Biochemist: The target is a Cyanovirin-N domain-containing protein from Aspergillus: MAWHMSSRQIPGQPWIYNSFGHTHLQAQCLDEDGQWQNSDIDLDNVIGEERVVPLDELVWGDQNFTAESKSVNFAFEQTPAQPILRATFFDNNSAPKNTAERIANVDGHLVFRIAKGVET

The starting design is a 92-residue minibinder: DEELKRKILEEIRELIEIFREVFPEEFWQRLERYYNEYEKTGDKKIAKRAIQKFKRLIKLFKESNDDDDDEDEKEAFEILIDKLEKLEKLLQ

This is the structural model for those sequences.
Amino acid sequence: MAWHMSSRQIPGQPWIYNSFGHTHLQAQCLDEDGQWQNSDIDLDNVIGEERVVPLDELVWGDQNFTAESKSVNFAFEQTPAQPILRATFFDNNSAPKNTAERIANVDGHLVFRIAKGVET
Amino acid sequence: DEELKRKILEEIRELIEIFREVFPEEFWQRLERYYNEYEKTGDKKIAKRAIQKFKRLIKLFKESNDDDDDEDEKEAFEILIDKLEKLEKLLQ
């Protein structure tokens, strides 16, 4: 299940923060016992900037997208609301990444997931 | 030189076929884009970049999936690693 369906903002904290040049996503995530657990995940370990073709984009399974970005933002967008990461790159192009695609809450922990073939 | 390019393209194609058995479409379709760009340009930097991204994906897949008992998956990863090392040598 996508992380945002069972998670909430840590009181008084932003959804994303920069630590040593890396963008982290943080939230309170509901565990299997019904308790809220603080968790964070380093998005620069699982997201990168791709420039080959067609355009500048954020891609899963890569790294260090923050180093290629002049700014990084996070907001819930659309109806129903989706947890969208947005990077503006140094050429002023911007790209979104819906973190719900591959970030899940597993027993109170934000985790990155890849699943073979079952994601059709 | 043209022979080397053809050999590198063949190795990348074989990697793609194995990748399709392990990874979701978005990841092996990215490999297809690297294949096409290398075929078009002959730029070895494209192929080298692809190798680093594949190594990264293998690492992340292992970290995100704890099913160590899948023998077919383990065999596929062993083949992938061997082919990536071979490809790196060709790109020297």

Where do they meet?

Structural biologist: The binder's second and third helices and a loop cover the target's Trp60, Gly61, Phe112 and Ile114, with its charged Glu50, Asp62 and Arg102 nearby. Every structure and binding effect here is computed, and none is measured.

Biochemist: Take E21S+R33E+R49K+R56L. Glu21's backbone bonds to target Lys116, Arg33 pairs with target Glu57, and Arg49 is free. Arg56 meets the target's Asn45 backbone and Gln63. Does the modelled complex tighten or loosen?

Structural biologist: It loosens. Leu56 lies against target Gly61, Asp62 and Gln63, but Ser21 and Glu33 make only nonpolar or glancing contacts. The lost polar bonds may matter, though these edits can't be separated.

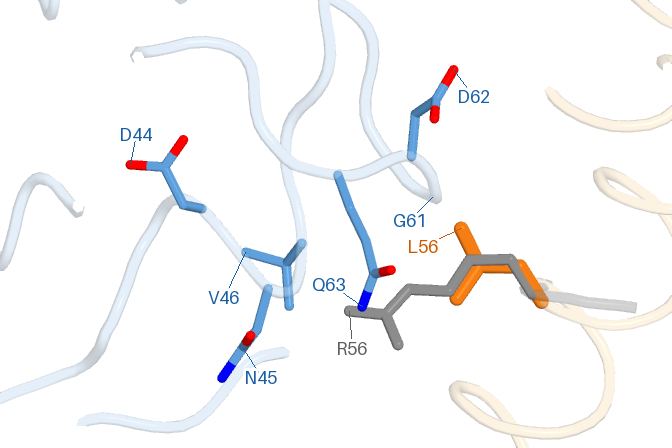
R56L near target Asn45 and Gln63, with the old side chain gray, the new one orange and target residues blue. Here and below, any dashes link polar atoms that lie close in one sampled model; the text follows the consensus of the predictions, so the two can differ.

Biochemist: Predict engagement for R30K+Y34M+E37K+L60P. Arg30 holds the target's Val59 and Trp60 backbone, Tyr34 its Glu50 and Val52, and Leu60 its Gly61 and Phe112. Glu37 is free.

Structural biologist: Probably far weaker, with no reliable placement of the binder. Proline lacks a backbone NH and may disrupt the third helix, though other contact residues change too.

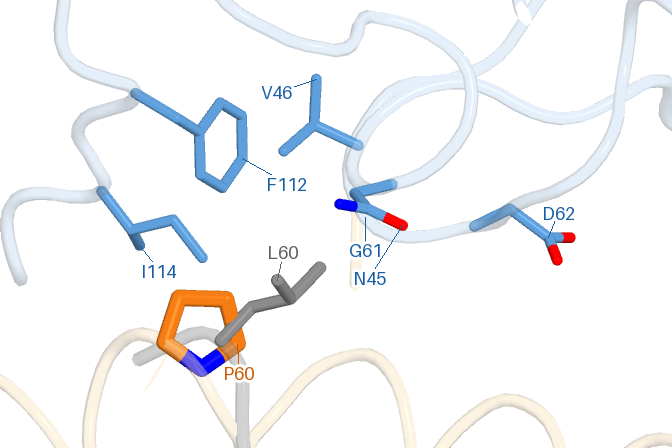
L60P laid onto the earlier pose, near target Gly61 and Phe112.

Biochemist: Can I order E26D+F27T+R30Y+E37M without losing binding? Besides changing Arg30 and Glu37, it replaces Glu26, paired with target Arg102, and Phe27, against target Trp60, Arg102 and Ile114.

Structural biologist: No, predicted binding drops sharply, and the docking is uncertain. One plausible cause is that threonine can't fill the space of an aromatic ring.

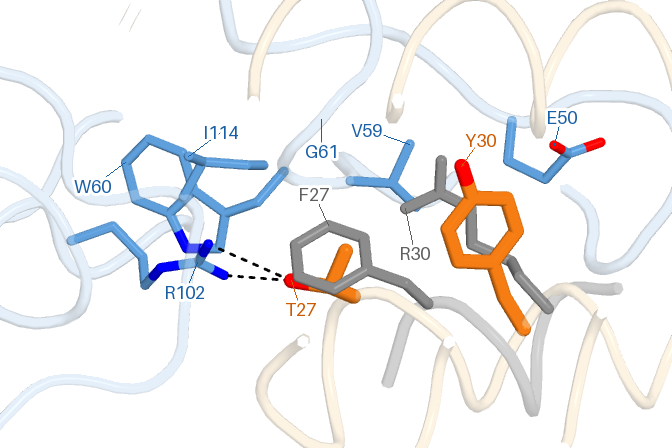
R30Y and F27T near target Val59, Trp60 and Ile114.

Biochemist: Does V22I+P24I+R30S+L60V reduce affinity? Val22 grazes target Lys116, Pro24 rests on target Ile114, and Arg30 and Leu60 start as before.

Structural biologist: Yes, predicted affinity falls greatly, and no dependable pose emerges. All three designs that fail to settle replace Arg30, which suggests it matters without isolating it.

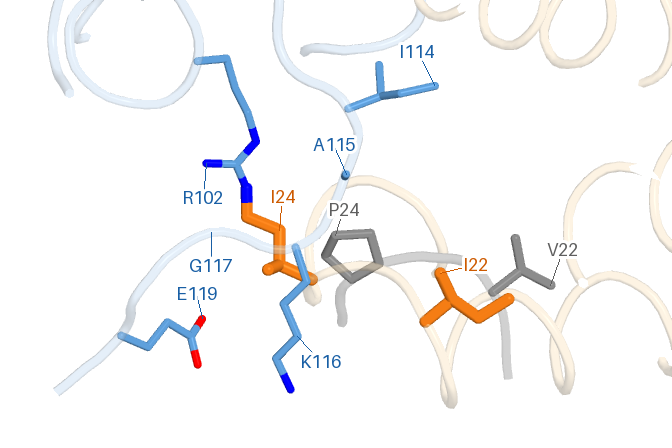
P24I and V22I near target Ile114 and Lys116.

Biochemist: What is expected of V22E+P24M+R56N+N65W? Along with Val22, Pro24 and Arg56, it changes Asn65, which bonds to the target's Ile114 backbone.

Structural biologist: Probably diminished binding. Met24 reaches target Lys116, Asn56 only brushes target Gln63, and Glu22 and Trp65 find no partner. Binder Phe23 also leaves target Ile114, so weaker coverage there may contribute.

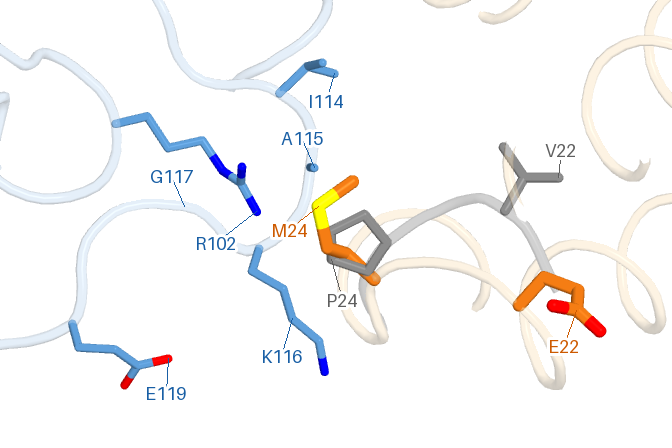
P24M and V22E near target Ile114 and Lys116.

Biochemist: Does P24H+F27M+L60M+N65V improve binding? All four original residues touch the target's Phe112 or Ile114.

Structural biologist: No, predicted binding worsens, and the binder shifts. His24 gains a backbone bond with target Ile114, but Val65 loses one. Met27 keeps only that isoleucine, and Met60 leaves target Gly61 and Phe112. Flexible methionines may fit this patch less well.

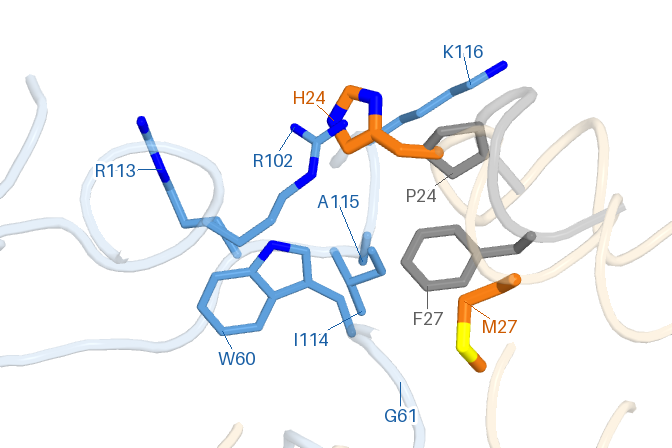
P24H and F27M near target Trp60, Arg102 and Ile114.

Biochemist: Consider R20K+V22L+F61Y+S64Q. Arg20 is free, Val22 grazes target Lys116, Phe61 meets target Ile114, and Ser64 rests on target Phe112 and Arg113. Does the modelled complex tighten?

Structural biologist: It tightens, and this becomes the running best. Gln64 hydrogen-bonds to the target backbone at Phe112 and Ile114. Tyr61 adds target Ala115, Lys20's backbone bonds to target Lys116, and Leu22 still grazes it. Glutamine's longer reach and amide group plausibly suit that exposed backbone, but no edit gets sole credit.

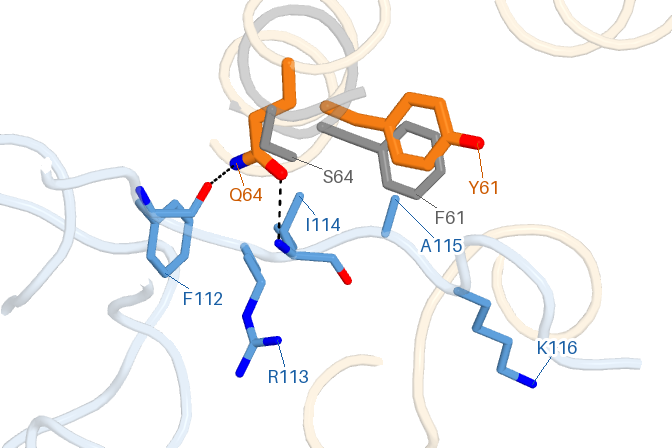
S64Q and F61Y beside target Phe112, Ile114 and Ala115.

Biochemist: On that design, predict engagement for R56G alone. Arg56 now hydrogen-bonds to both the target's Asn45 backbone and its Gln63.

Structural biologist: Probably far weaker. Gly56 makes no lasting contact, and binder Lys20 and Pro24 lose their hold on target Lys116. Glycine likely leaves a gap and makes the helix more flexible.

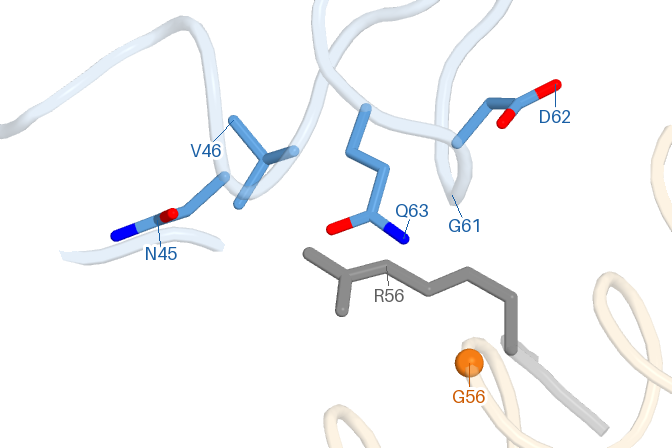
R56G near target Asn45 and Gln63.

Biochemist: Can I safely order P24V+E25K+E26D+R33E? Pro24 now touches target Arg102 and Ile114 through Lys116, and Glu26 pairs with that arginine. Glu25 is free, while Arg33 skims target Val53, Pro54 and Glu57.

Structural biologist: No, binding likely drops steeply. Asp26 keeps the salt bridge and Lys25 grazes target Glu119, but Val24 retains only target Ala115. Binder Arg30 leaves target Val59 and Trp60. Poorer loop packing may contribute, as may putting Glu33 near an acidic surface.

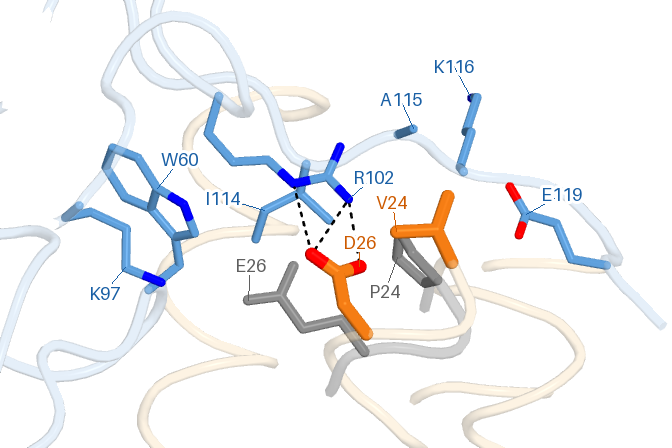
P24V and E26D near target Arg102 and Ala115.

Biochemist: Does R56I reduce affinity? It also removes the arginine's bonds to target Asn45 and Gln63.

Structural biologist: No, it raises predicted affinity and becomes the running best. Ile56 sits against target Asp62 and Gln63, and binder Phe27 gains target Gly61. So the arginine's bonds appear dispensable when a compact nonpolar side chain supplies the packing that glycine can't.

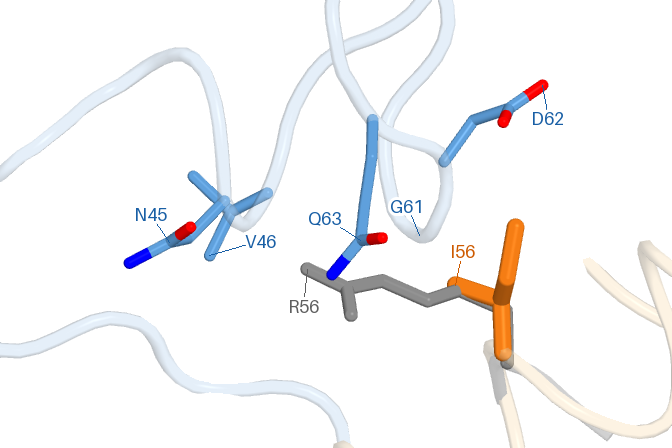
R56I beside target Asp62 and Gln63.

Biochemist: What is expected of L22S+E26K+I46V+I56L? Leu22 grazes target Lys116, Glu26 meets target Trp60 and Arg102, Ile46 touches target Val52, and Ile56 sits as you describe.

Structural biologist: Probably greatly diminished binding. Leu56 still packs, adding target Gly61, but Ser22, Lys26 and Val46 lose contact. Lysine replaces a partner for target Arg102 with a like charge, which makes it a reasonable suspect.

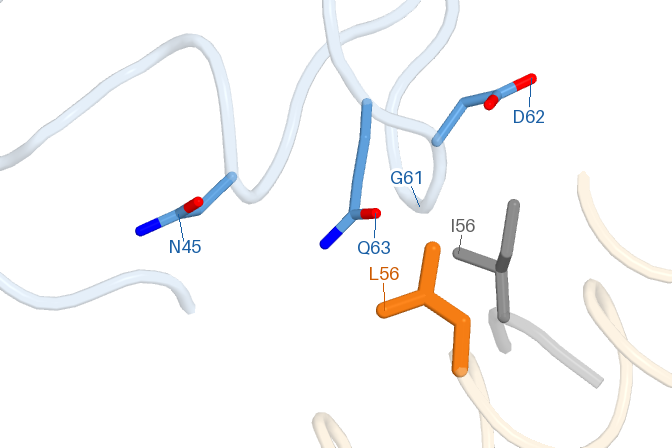
I56L near target Gly61, Asp62 and Gln63.

Biochemist: Does L22I+Y34L+I51V+Y61F improve binding? Leu22 skims target Lys116 and Ile51 is free. Tyr34 holds target Glu50 and Val52, and Tyr61 covers target Ile114 and Ala115.

Structural biologist: No, predicted binding is much worse. Ile22, Leu34 and Val51 have no stable contacts, and Phe61 keeps only target Ile114. Leucine lacks the reach and hydroxyl that Tyr34 offers target Glu50, which may explain part of the loss.

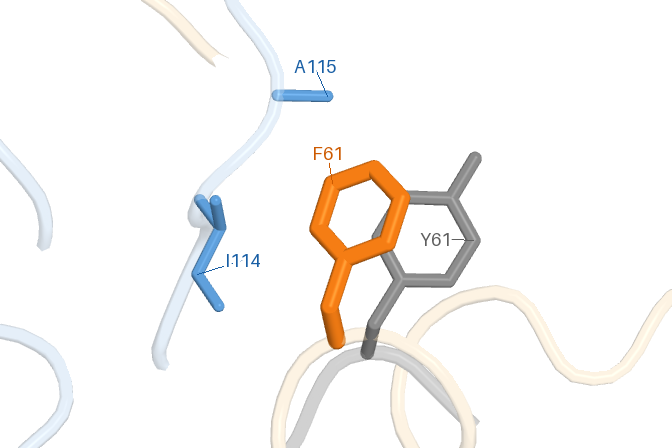
Y61F beside target Ile114 and Ala115.

Biochemist: Does L22T+E26K+I46V+R49N tighten or loosen the modelled complex? It revisits Leu22, Glu26 and Ile46, and changes Arg49, which brushes target Arg51 and Val52.

Structural biologist: It loosens it greatly. None of the new residues stays in touch with the target. The large loss recurs with Ile56 intact, pointing toward the charge reversal at 26, the shortening at 46 or a small polar residue at 22.

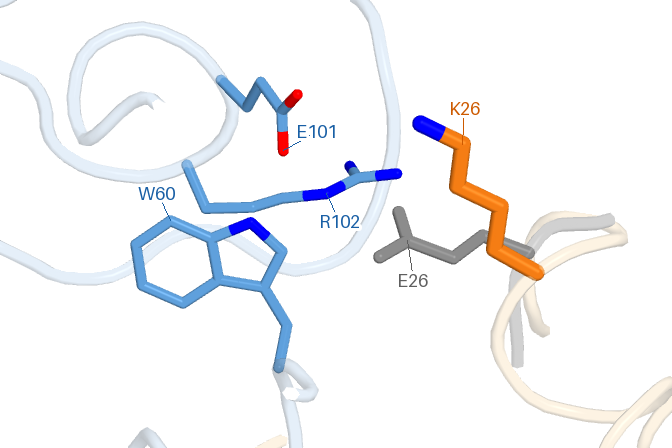
E26K near target Trp60 and Arg102.

Biochemist: Predict engagement for F23Y+F27W+Y34R+L60M. Phe23 rests on target Ile114, Phe27 and Leu60 cover the patch around target Gly61, and Tyr34 bonds to target Glu50.

Structural biologist: Probably far weaker, with the binder displaced. Tyr23 loses contact, Trp27 loses target Gly61, Met60 loses target Phe112, and Arg34 merely skims target Glu50 and Arg51. The patch may have little room for larger rings.

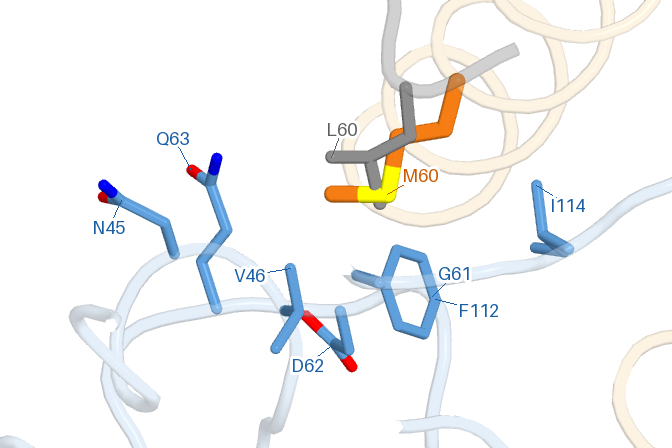
L60M near target Gly61 and Phe112.

Biochemist: Can I order P24A alone without losing binding? Pro24 lies against target Ile114, Ala115 and Lys116.

Structural biologist: No, binding likely drops. Ala24 only brushes those residues and target Arg102, and binder Tyr34 leaves target Val52. In this setting, the proline ring seems to supply useful packing.

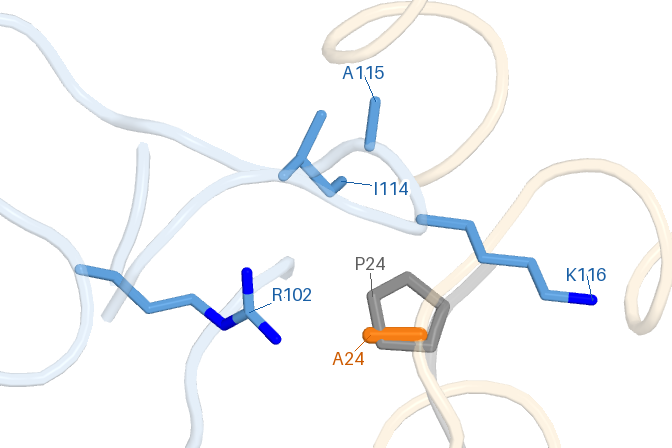
P24A near target Ile114, Ala115 and Lys116.

Biochemist: Does E3K+P24A+R49L+N65F reduce affinity? Pro24 starts as before, Glu3 is free, Arg49 skims target Arg51 and Val52, and Asn65 now only grazes target Ala115.

Structural biologist: No, predicted affinity rises, giving a new running best. Ala24 forms a backbone-to-backbone bond with target Ile114 and touches target Glu119. Binder Phe27 gains target Phe112, and Leu60 gains target Ile114. Unlike proline, alanine has an NH to donate, yet alone it lowers predicted binding, so the combination matters. The contacts don't explain how, since Leu49 only grazes target Val52, and Lys3 and Phe65 have no steady partner.

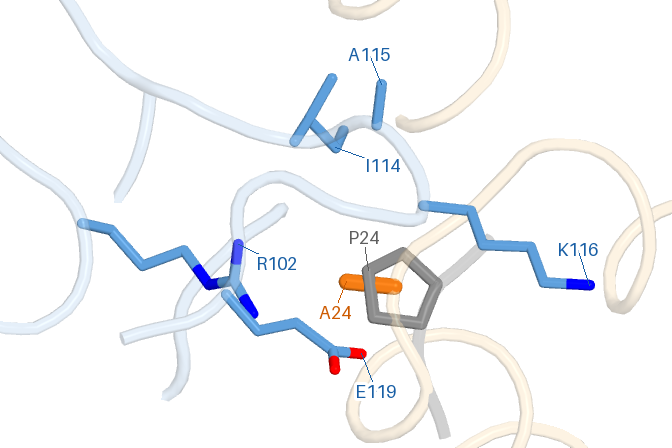
P24A near target Ile114 and Glu119.

Biochemist: What is expected of K20R+L22P+Y34K+Q64K? Lys20 grazes target Lys116, and Leu22 now shares a backbone bond with it. Tyr34 bonds to target Glu50, and Gln64 to the target's Phe112 and Ile114 backbone.

Structural biologist: Probably greatly diminished binding, with no trustworthy pose. Proline may distort the end of the first helix, and lysine can't both donate and accept hydrogen bonds as glutamine does. The individual effects remain unresolved.

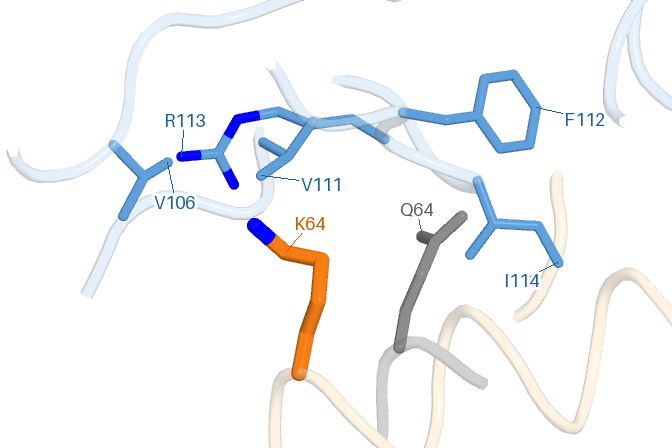
Q64K near target Phe112 and Ile114.

Biochemist: Which design is best overall?

Structural biologist: The one carrying R20K+V22L+F61Y+S64Q, then R56I, then E3K+P24A+R49L+N65F. Its predicted binding is far better than the start's, and its interface is confidently modelled: DEKLKRKILEEIRELIEIFKELFAEEFWQRLERYYNEYEKTGDKKIAKLAIQKFKILIKLYKEQFDDDDDEDEKEAFEILIDKLEKLEKLLQ

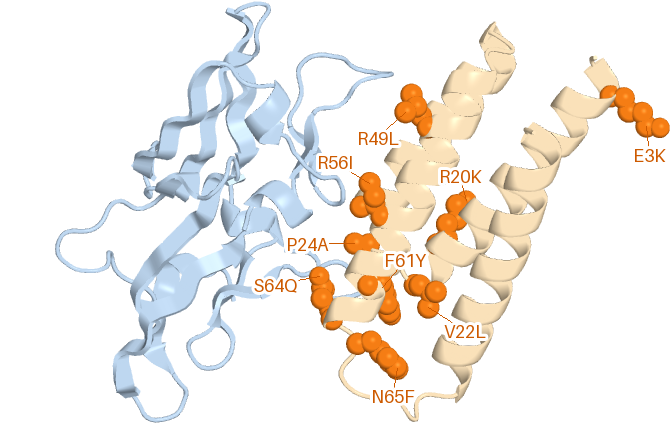
The final complex, with the target pale blue, the binder pale orange and side chains that differ from the start as orange spheres.

Biochemist: So what does this target want?

Structural biologist: The predictions favor nonpolar cover over the target's Trp60, Gly61, Phe112 and Ile114, supplied by binder Phe23, Phe27, Leu57, Leu60 and Tyr61. They favor bonds to the target backbone between Phe112 and Lys116, from Gln64's side chain and the backbones of Leu22 and Ala24, though alanine is favored only with its companion edits. Against target Gln63, Ile56 does better than arginine and far better than glycine.

Around that core, the predictions favor an acid at binder position 26 for target Arg102, Arg30 for target Glu50 and Asp62, Lys53 for target Asp62, and Tyr34 for target Glu50 and Val52. They disfavor designs with proline or glycine at the helical contacts, reversed charges at 26 or 33, or replacements for Phe27, Arg30, Tyr34 or Leu60. Most of those warnings come from combined edits, so they are less certain than the single-edit comparisons.